The target was a nitroreductase family protein from Peptoniphilus, possibly a single domain of it.

Target sequence: MEINNFETLENYGVFDVFSSVRYAPSHKNFQPWRFVLKGSEVHAYMVKSDEDSRSLIDMGVILFYMEEMLKTMGIEKKWTIDLKDDGKYYYIGSFTL

Starting antibody Fv, numbered sequentially along each chain: VH: EVQLLESGGDLIQPGGSLRLSCAASGVTLSNKIMSWVRQAPGKGLEWVSIILAFGTTNYADSVKGRFTISRDNSKNTLYLQMHSLRAEDTAVYYCARKRGGIGMDVWGKGTTVTVSS VL: DIVMTQSPSFLSASVGDRVTITCRASQGIGSYLAWYQQKPGKAPKLLIQAASKLRSGVPSRFSGSGSGTEFTLTISSLQPEDFATYYCQQDDYLPFTFGQGTKVEIK

All structures and effects on binding were inferred from computational predictions rather than measured.

The first mutant combined valine in place of VH Asn31, tyrosine in place of VH Leu52, phenylalanine in place of VL Tyr32 and isoleucine in place of VL Phe96. Asn31 had touched target Met73, Leu52 and Phe96 target Tyr23, and Tyr32 had hydrogen-bonded to target Arg22. Applied to the starting design, these swaps were predicted to disfavor binding. No reliable pose emerged, and no single swap could be blamed.

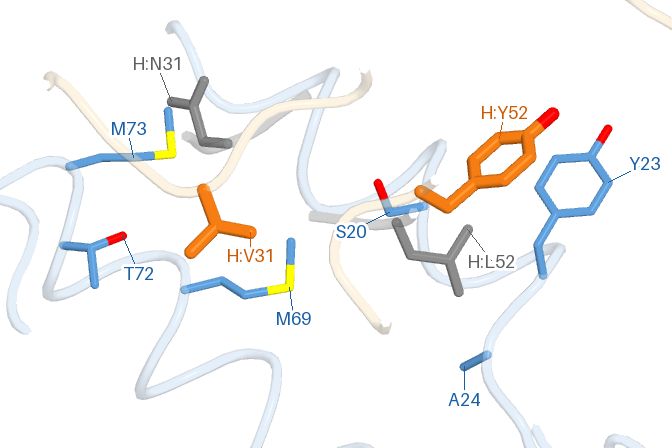
Valine in place of VH Asn31 and tyrosine in place of VH Leu52 near target Tyr23 and Met73, with old side chains gray, new ones orange and target residues blue. These views use one predicted model apiece and draw its polar contacts as dashes; a bond that most other predictions lack is treated as absent in the text.

Phenylalanine was tried in place of VH Gly100, a CDR-H3 residue whose backbone hydrogen-bonded to target Ser19. The mutant performed worse in the model than the starting design. Its placement was uncertain, leaving the loss unexplained.

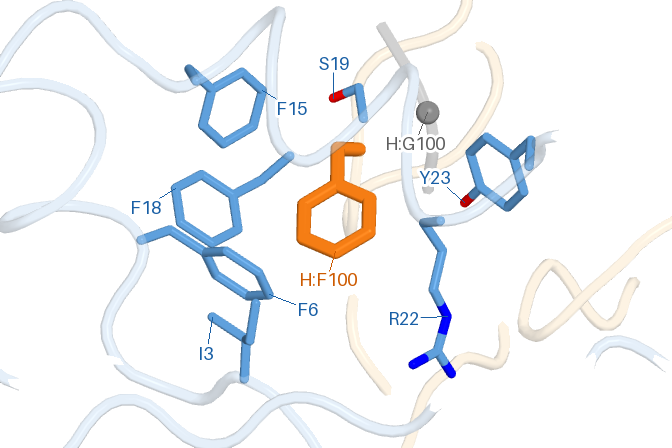
Phenylalanine in place of VH Gly100, near target Ser19, Arg22 and Tyr23.

Valine was put in place of VH Ile33, which lay in CDR-H1 against target Ser19, Ser20 and Tyr23. This produced tighter predicted binding, and the mutant became the current lead. Valine kept the serine contacts and released Tyr23, while VH Phe54, VH Ile102 and VL Tyr32 reached target Glu68, Phe6 and Glu2, respectively. The shorter side chain may have let the surrounding loops settle closer.

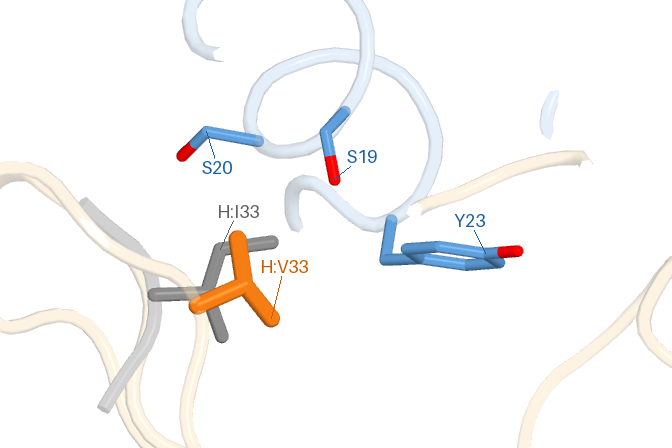
Valine in place of VH Ile33, beside target Ser19, Ser20 and Tyr23.

Another mutant carried glycine in place of VH Asn31, serine in place of VH Thr56, lysine in place of VH Arg99 and tryptophan in place of VL Tyr93. Asn31 had grazed target Asp16 and Thr56 touched target Pro25. Arg99 had formed salt bridges with target Glu10 and Asp16, and Tyr93 a hydrogen bond with target Arg34. The model suggested that the set greatly hindered recognition. Disrupted polar contacts were a possible cause, but no dependable pose was obtained.

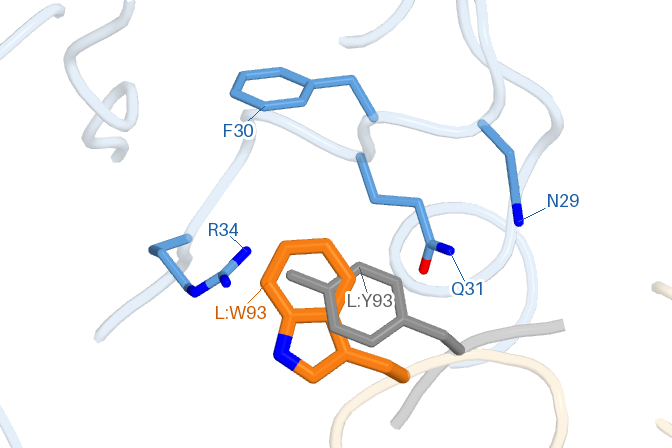
Tryptophan in place of VL Tyr93, near target Gln31 and Arg34.

Arginine was introduced in place of VH Gly100, the backbone partner of target Ser19. This sharply lowered predicted binding. The pose was unresolved, although a positive charge near target Arg22 may have been unfavorable.

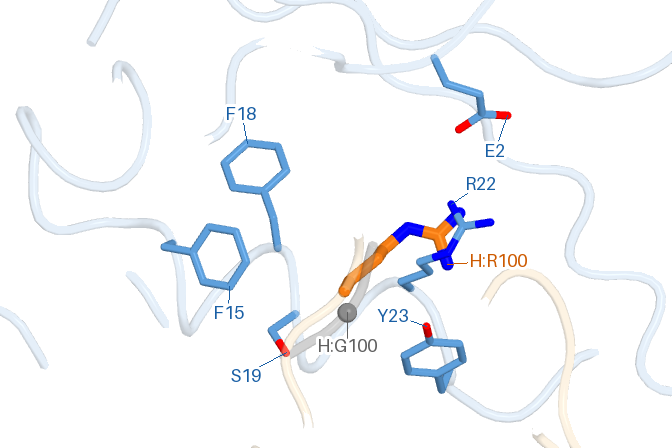
Arginine in place of VH Gly100, overlaid on the earlier design's pose near target Ser19 and Arg22.

Asparagine was placed in CDR-H2 in place of VH Phe54, which rested on target Glu68, Met69 and Thr72. The mutant was predicted to associate far less readily than the current lead. No trustworthy pose was found; a small amide probably could not replace the ring's nonpolar cover of this helix.

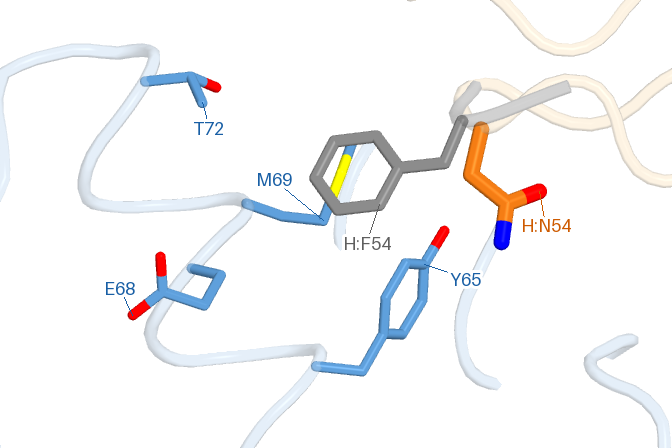
Asparagine in place of VH Phe54, near target Glu68, Met69 and Thr72.

Methionine was tested in place of VL Phe96, a CDR-L3 neighbor of target Tyr23. Applied to the current lead, the swap disfavored modelled binding. Methionine only brushed Tyr23, and VL Asp92 lost its backbone bond to target Gln31 and approached the like-charged target Glu2. New contacts elsewhere apparently did not offset the lost ring packing.

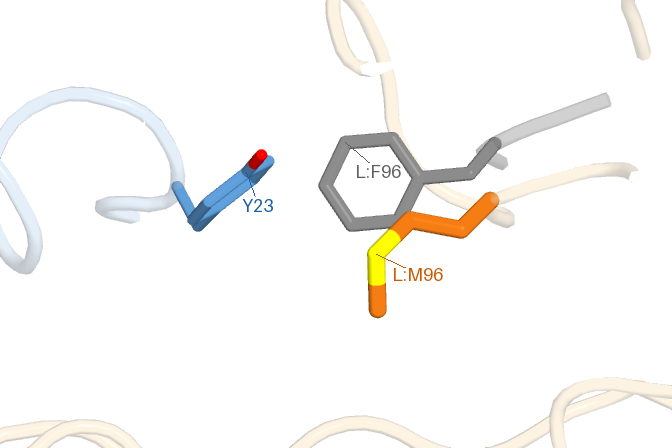
Methionine in place of VL Phe96, beside target Tyr23.

Serine was put in place of VH Ala53, whose backbone hydrogen-bonded to target Ser20. The mutant was computed to perform worse than the current lead. Serine added hydrogen bonds to target Ser20 and the Asp16 backbone, but VH Phe54 lost target Glu68 and VL Asp92 lost target Gln31. The new bonds may not have repaid the cost of desolvating a hydroxyl.

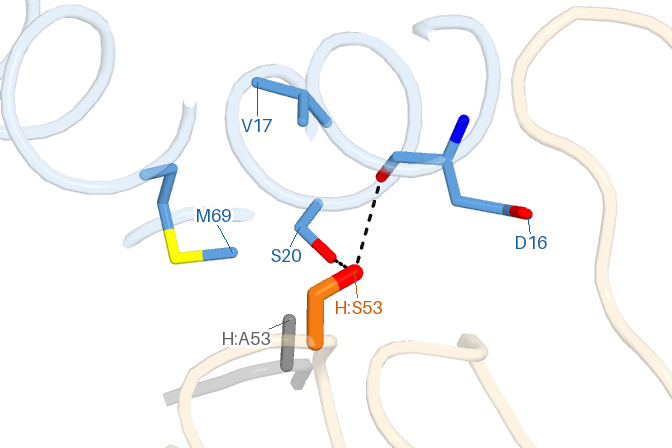
Serine in place of VH Ala53, near target Asp16, Ser20 and Met69.

Proline was tried in place of VH Gly100, at the backbone contact with target Ser19. It produced much looser predicted binding and no credible pose. Proline lacks an amide hydrogen and restricts the backbone, either of which could have disturbed that contact.

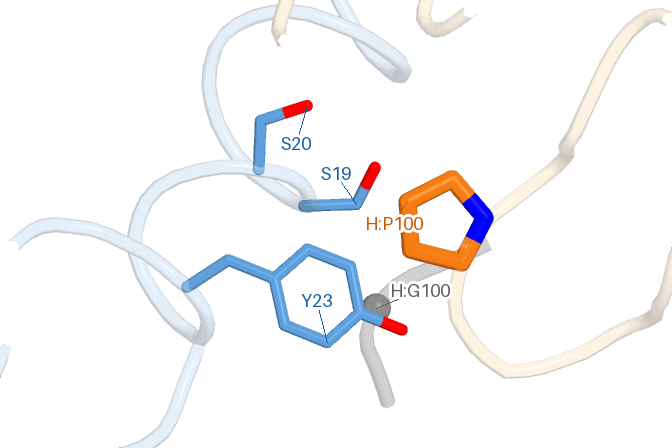
Proline in place of VH Gly100, near target Ser19, Ser20 and Tyr23.

Histidine was put in place of VL Tyr32, which packed against and hydrogen-bonded to target Glu2 and Arg22 from CDR-L1. The model suggested that this strongly hindered recognition. The mutant could not be placed reliably; its smaller, more polar ring perhaps covered the site poorly.

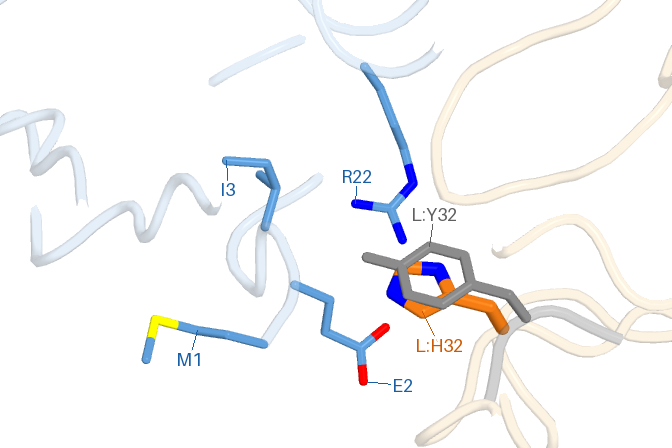
Histidine in place of VL Tyr32, near target Glu2 and Arg22.

Phenylalanine in place of VL Tyr32 removed the hydroxyl from the ring facing target Glu2 and Arg22. The swap left predicted binding essentially intact, and the current lead was retained. The ring still lay on Arg22, and the VH Gly101 backbone gained a bond to target Tyr23. The hydroxyl therefore seemed dispensable.

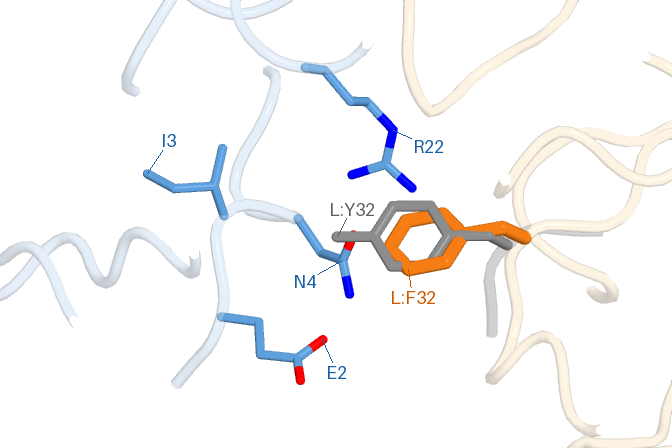
Phenylalanine in place of VL Tyr32, near target Glu2 and Arg22.

Tryptophan was then tested in place of VL Tyr32, again opposite target Glu2 and Arg22. This mutant was predicted to associate more readily and became the current lead. The indole spread over target Met1, Glu2, Phe6 and Arg22 and hydrogen-bonded to the Met1 backbone. Broader packing probably outweighed the loss of the salt bridge between VL Asp92 and target Arg22.

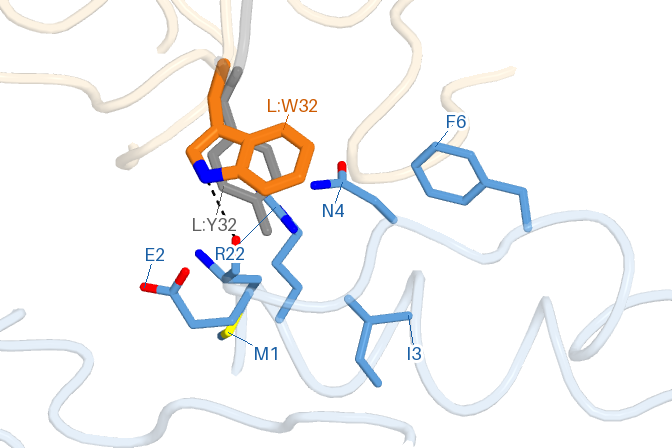
Tryptophan in place of VL Tyr32, near target Met1, Glu2, Phe6 and Arg22.

One mutant combined aspartate in place of VH Gly101, tyrosine in place of VL Asp92, aspartate in place of VL Tyr93 and tyrosine in place of VL Phe96. Gly101 had skimmed target Phe6, Arg22 and Tyr23, while the VL residues had engaged target Gln31, Arg34 and Tyr23. Applied to the current lead, the set heavily disfavored predicted binding. Without a reliable pose, the individual effects remained unknown.

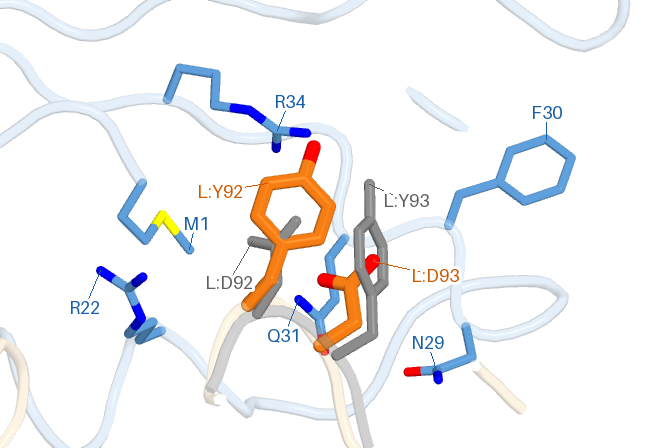
Tyrosine in place of VL Asp92 and aspartate in place of VL Tyr93, overlaid on the earlier design's pose near target Arg22, Gln31 and Arg34.

Leucine was put in place of VH Thr56, a CDR-H2 contact of target Pro25. In the model, the mutant performed on par with the current lead and was not adopted. Leucine lay against target Tyr65 instead, apparently trading one contact for a comparable one.

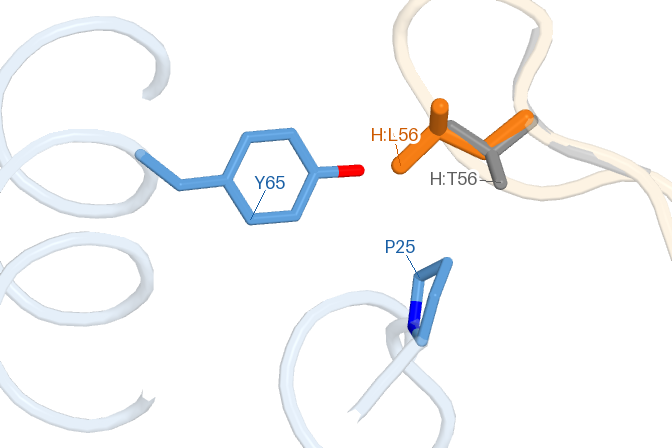
Leucine in place of VH Thr56, near target Pro25 and Tyr65.

Phenylalanine in place of VH Gly100, still bonded to target Ser19, was revisited with VH Val33 and VL Trp32 present. It produced roughly equivalent predicted binding, and the current lead stood. The ring touched target Glu2, Ser19, Arg22 and Tyr23 and the backbone bond survived, but VH Lys32 lost its salt bridge to target Asp16. Tolerance of this ring evidently depended on the surrounding sequence.

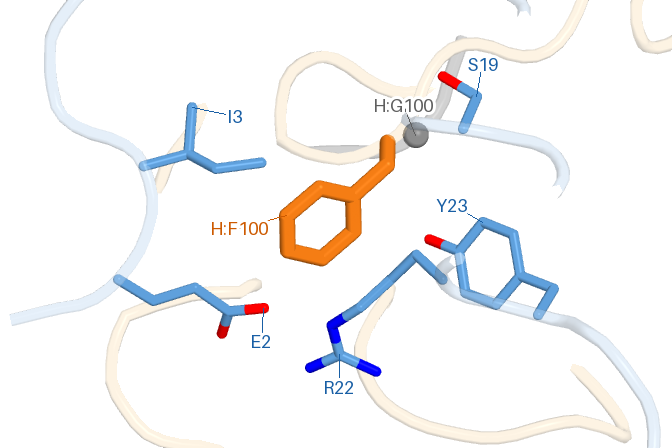
Phenylalanine in place of VH Gly100, near target Glu2, Ser19, Arg22 and Tyr23.

Leucine in place of VH Thr56 was combined with phenylalanine in place of each of VH Lys98, Gly100 and Ile102. Thr56 had touched target Pro25, Lys98 and Gly100 had hydrogen-bonded to target Tyr23 and Ser19, respectively, and Ile102 had contacted target Phe6 and Phe15. The model suggested that the combination enhanced recognition, making it the current lead. Leu56 met target Tyr65, Phe98 lay on Tyr23, Phe102 kept both aromatic partners, and Phe100 spanned target Glu2, Phe6, Ser19, Arg22 and Tyr23. VL Asp92 regained its salt bridge to Arg22. Joint aromatic packing was a plausible explanation, but no swap could be credited individually: Leu56 and Phe100 had been neutral alone, and the others were not isolated.

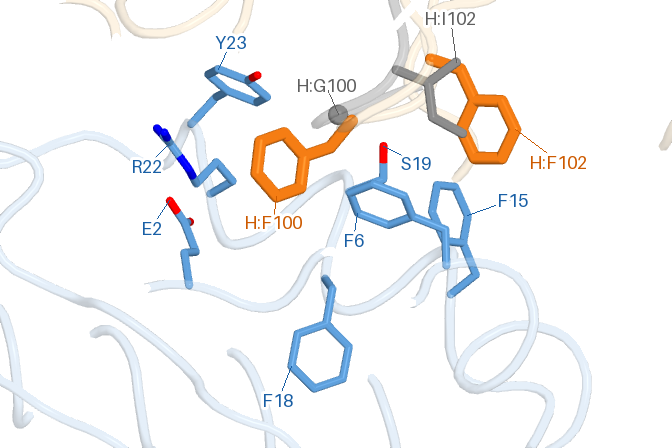
Phenylalanine in place of VH Gly100 and of VH Ile102, near target Phe6, Phe15, Arg22 and Tyr23.

Leucine was introduced in place of VH Val33, which sat on target Ser19 and Ser20. This lowered predicted binding substantially. Leucine touched target Tyr23 rather than Ser20, and VH Phe100 lost its backbone bond to Ser19. As with the original isoleucine, the extra bulk probably crowded the site.

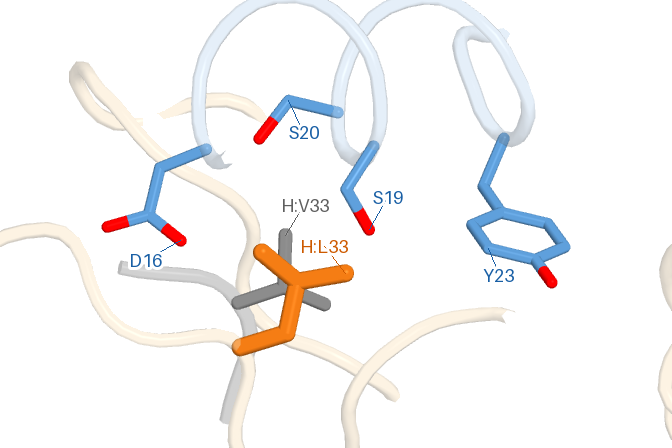
Leucine in place of VH Val33, near target Ser19, Ser20 and Tyr23.

Glutamate was tried in place of VH Gly101, which lightly touched target Phe6. The mutant was predicted to associate much less readily than the current lead. Glutamate only grazed target Ile3 and Phe6, while VH Lys32, VH Phe100 and VL Asp92 each lost a contact. An unpaired charge beside nonpolar residues was the likely liability.

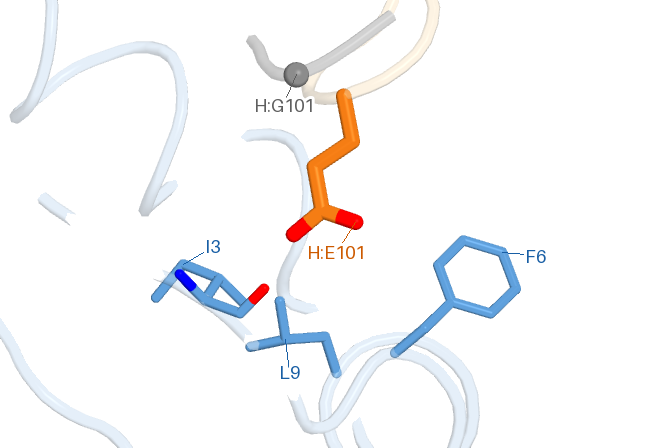
Glutamate in place of VH Gly101, near target Ile3, Phe6 and Leu9.

The best design carried VH Val33, Leu56, Phe98, Phe100 and Phe102 with VL Trp32. It was predicted to bind far better than the starting design, although its modelled interface was only moderately certain.

Final sequence: VH: EVQLLESGGDLIQPGGSLRLSCAASGVTLSNKVMSWVRQAPGKGLEWVSIILAFGLTNYADSVKGRFTISRDNSKNTLYLQMHSLRAEDTAVYYCARFRFGFGMDVWGKGTTVTVSS VL: DIVMTQSPSFLSASVGDRVTITCRASQGIGSWLAWYQQKPGKAPKLLIQAASKLRSGVPSRFSGSGSGTEFTLTISSLQPEDFATYYCQQDDYLPFTFGQGTKVEIK

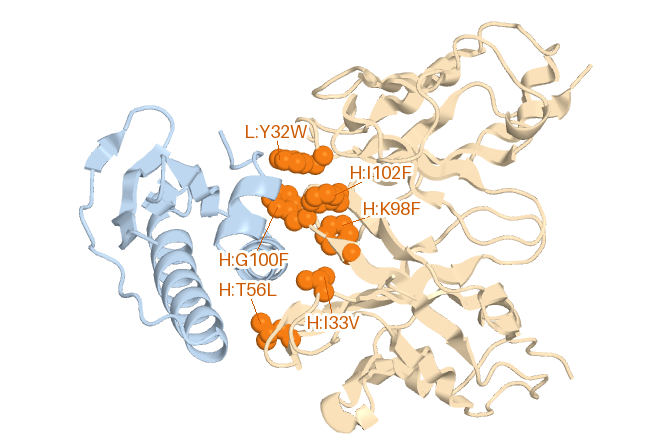
The final complex, with the target pale blue, the binder pale orange and side chains differing from the start as orange spheres.

Overall, the predictions favored aromatic packing around target Phe6, Phe15, Arg22 and Tyr23. This meant a large ring at VL 32, preferably tryptophan, phenylalanine at VL 96, and phenylalanines at VH 98, 100 and 102, supported only as a group with VH Leu56. VH Phe54 was favored against the helix bearing target Met69, and the small nonpolar VH Val33 and Ala53 against target Ser19 and Ser20. Salt bridges from VH Lys32, VH Arg99 and VL Asp92 to target Asp16, Glu10 and Arg22, respectively, were present but not tested singly. The predictions argued against extra bulk at VH 33, polar replacements at VH 53 and 54, arginine or proline at VH 100, glutamate at VH 101, histidine at VL 32 and methionine at VL 96.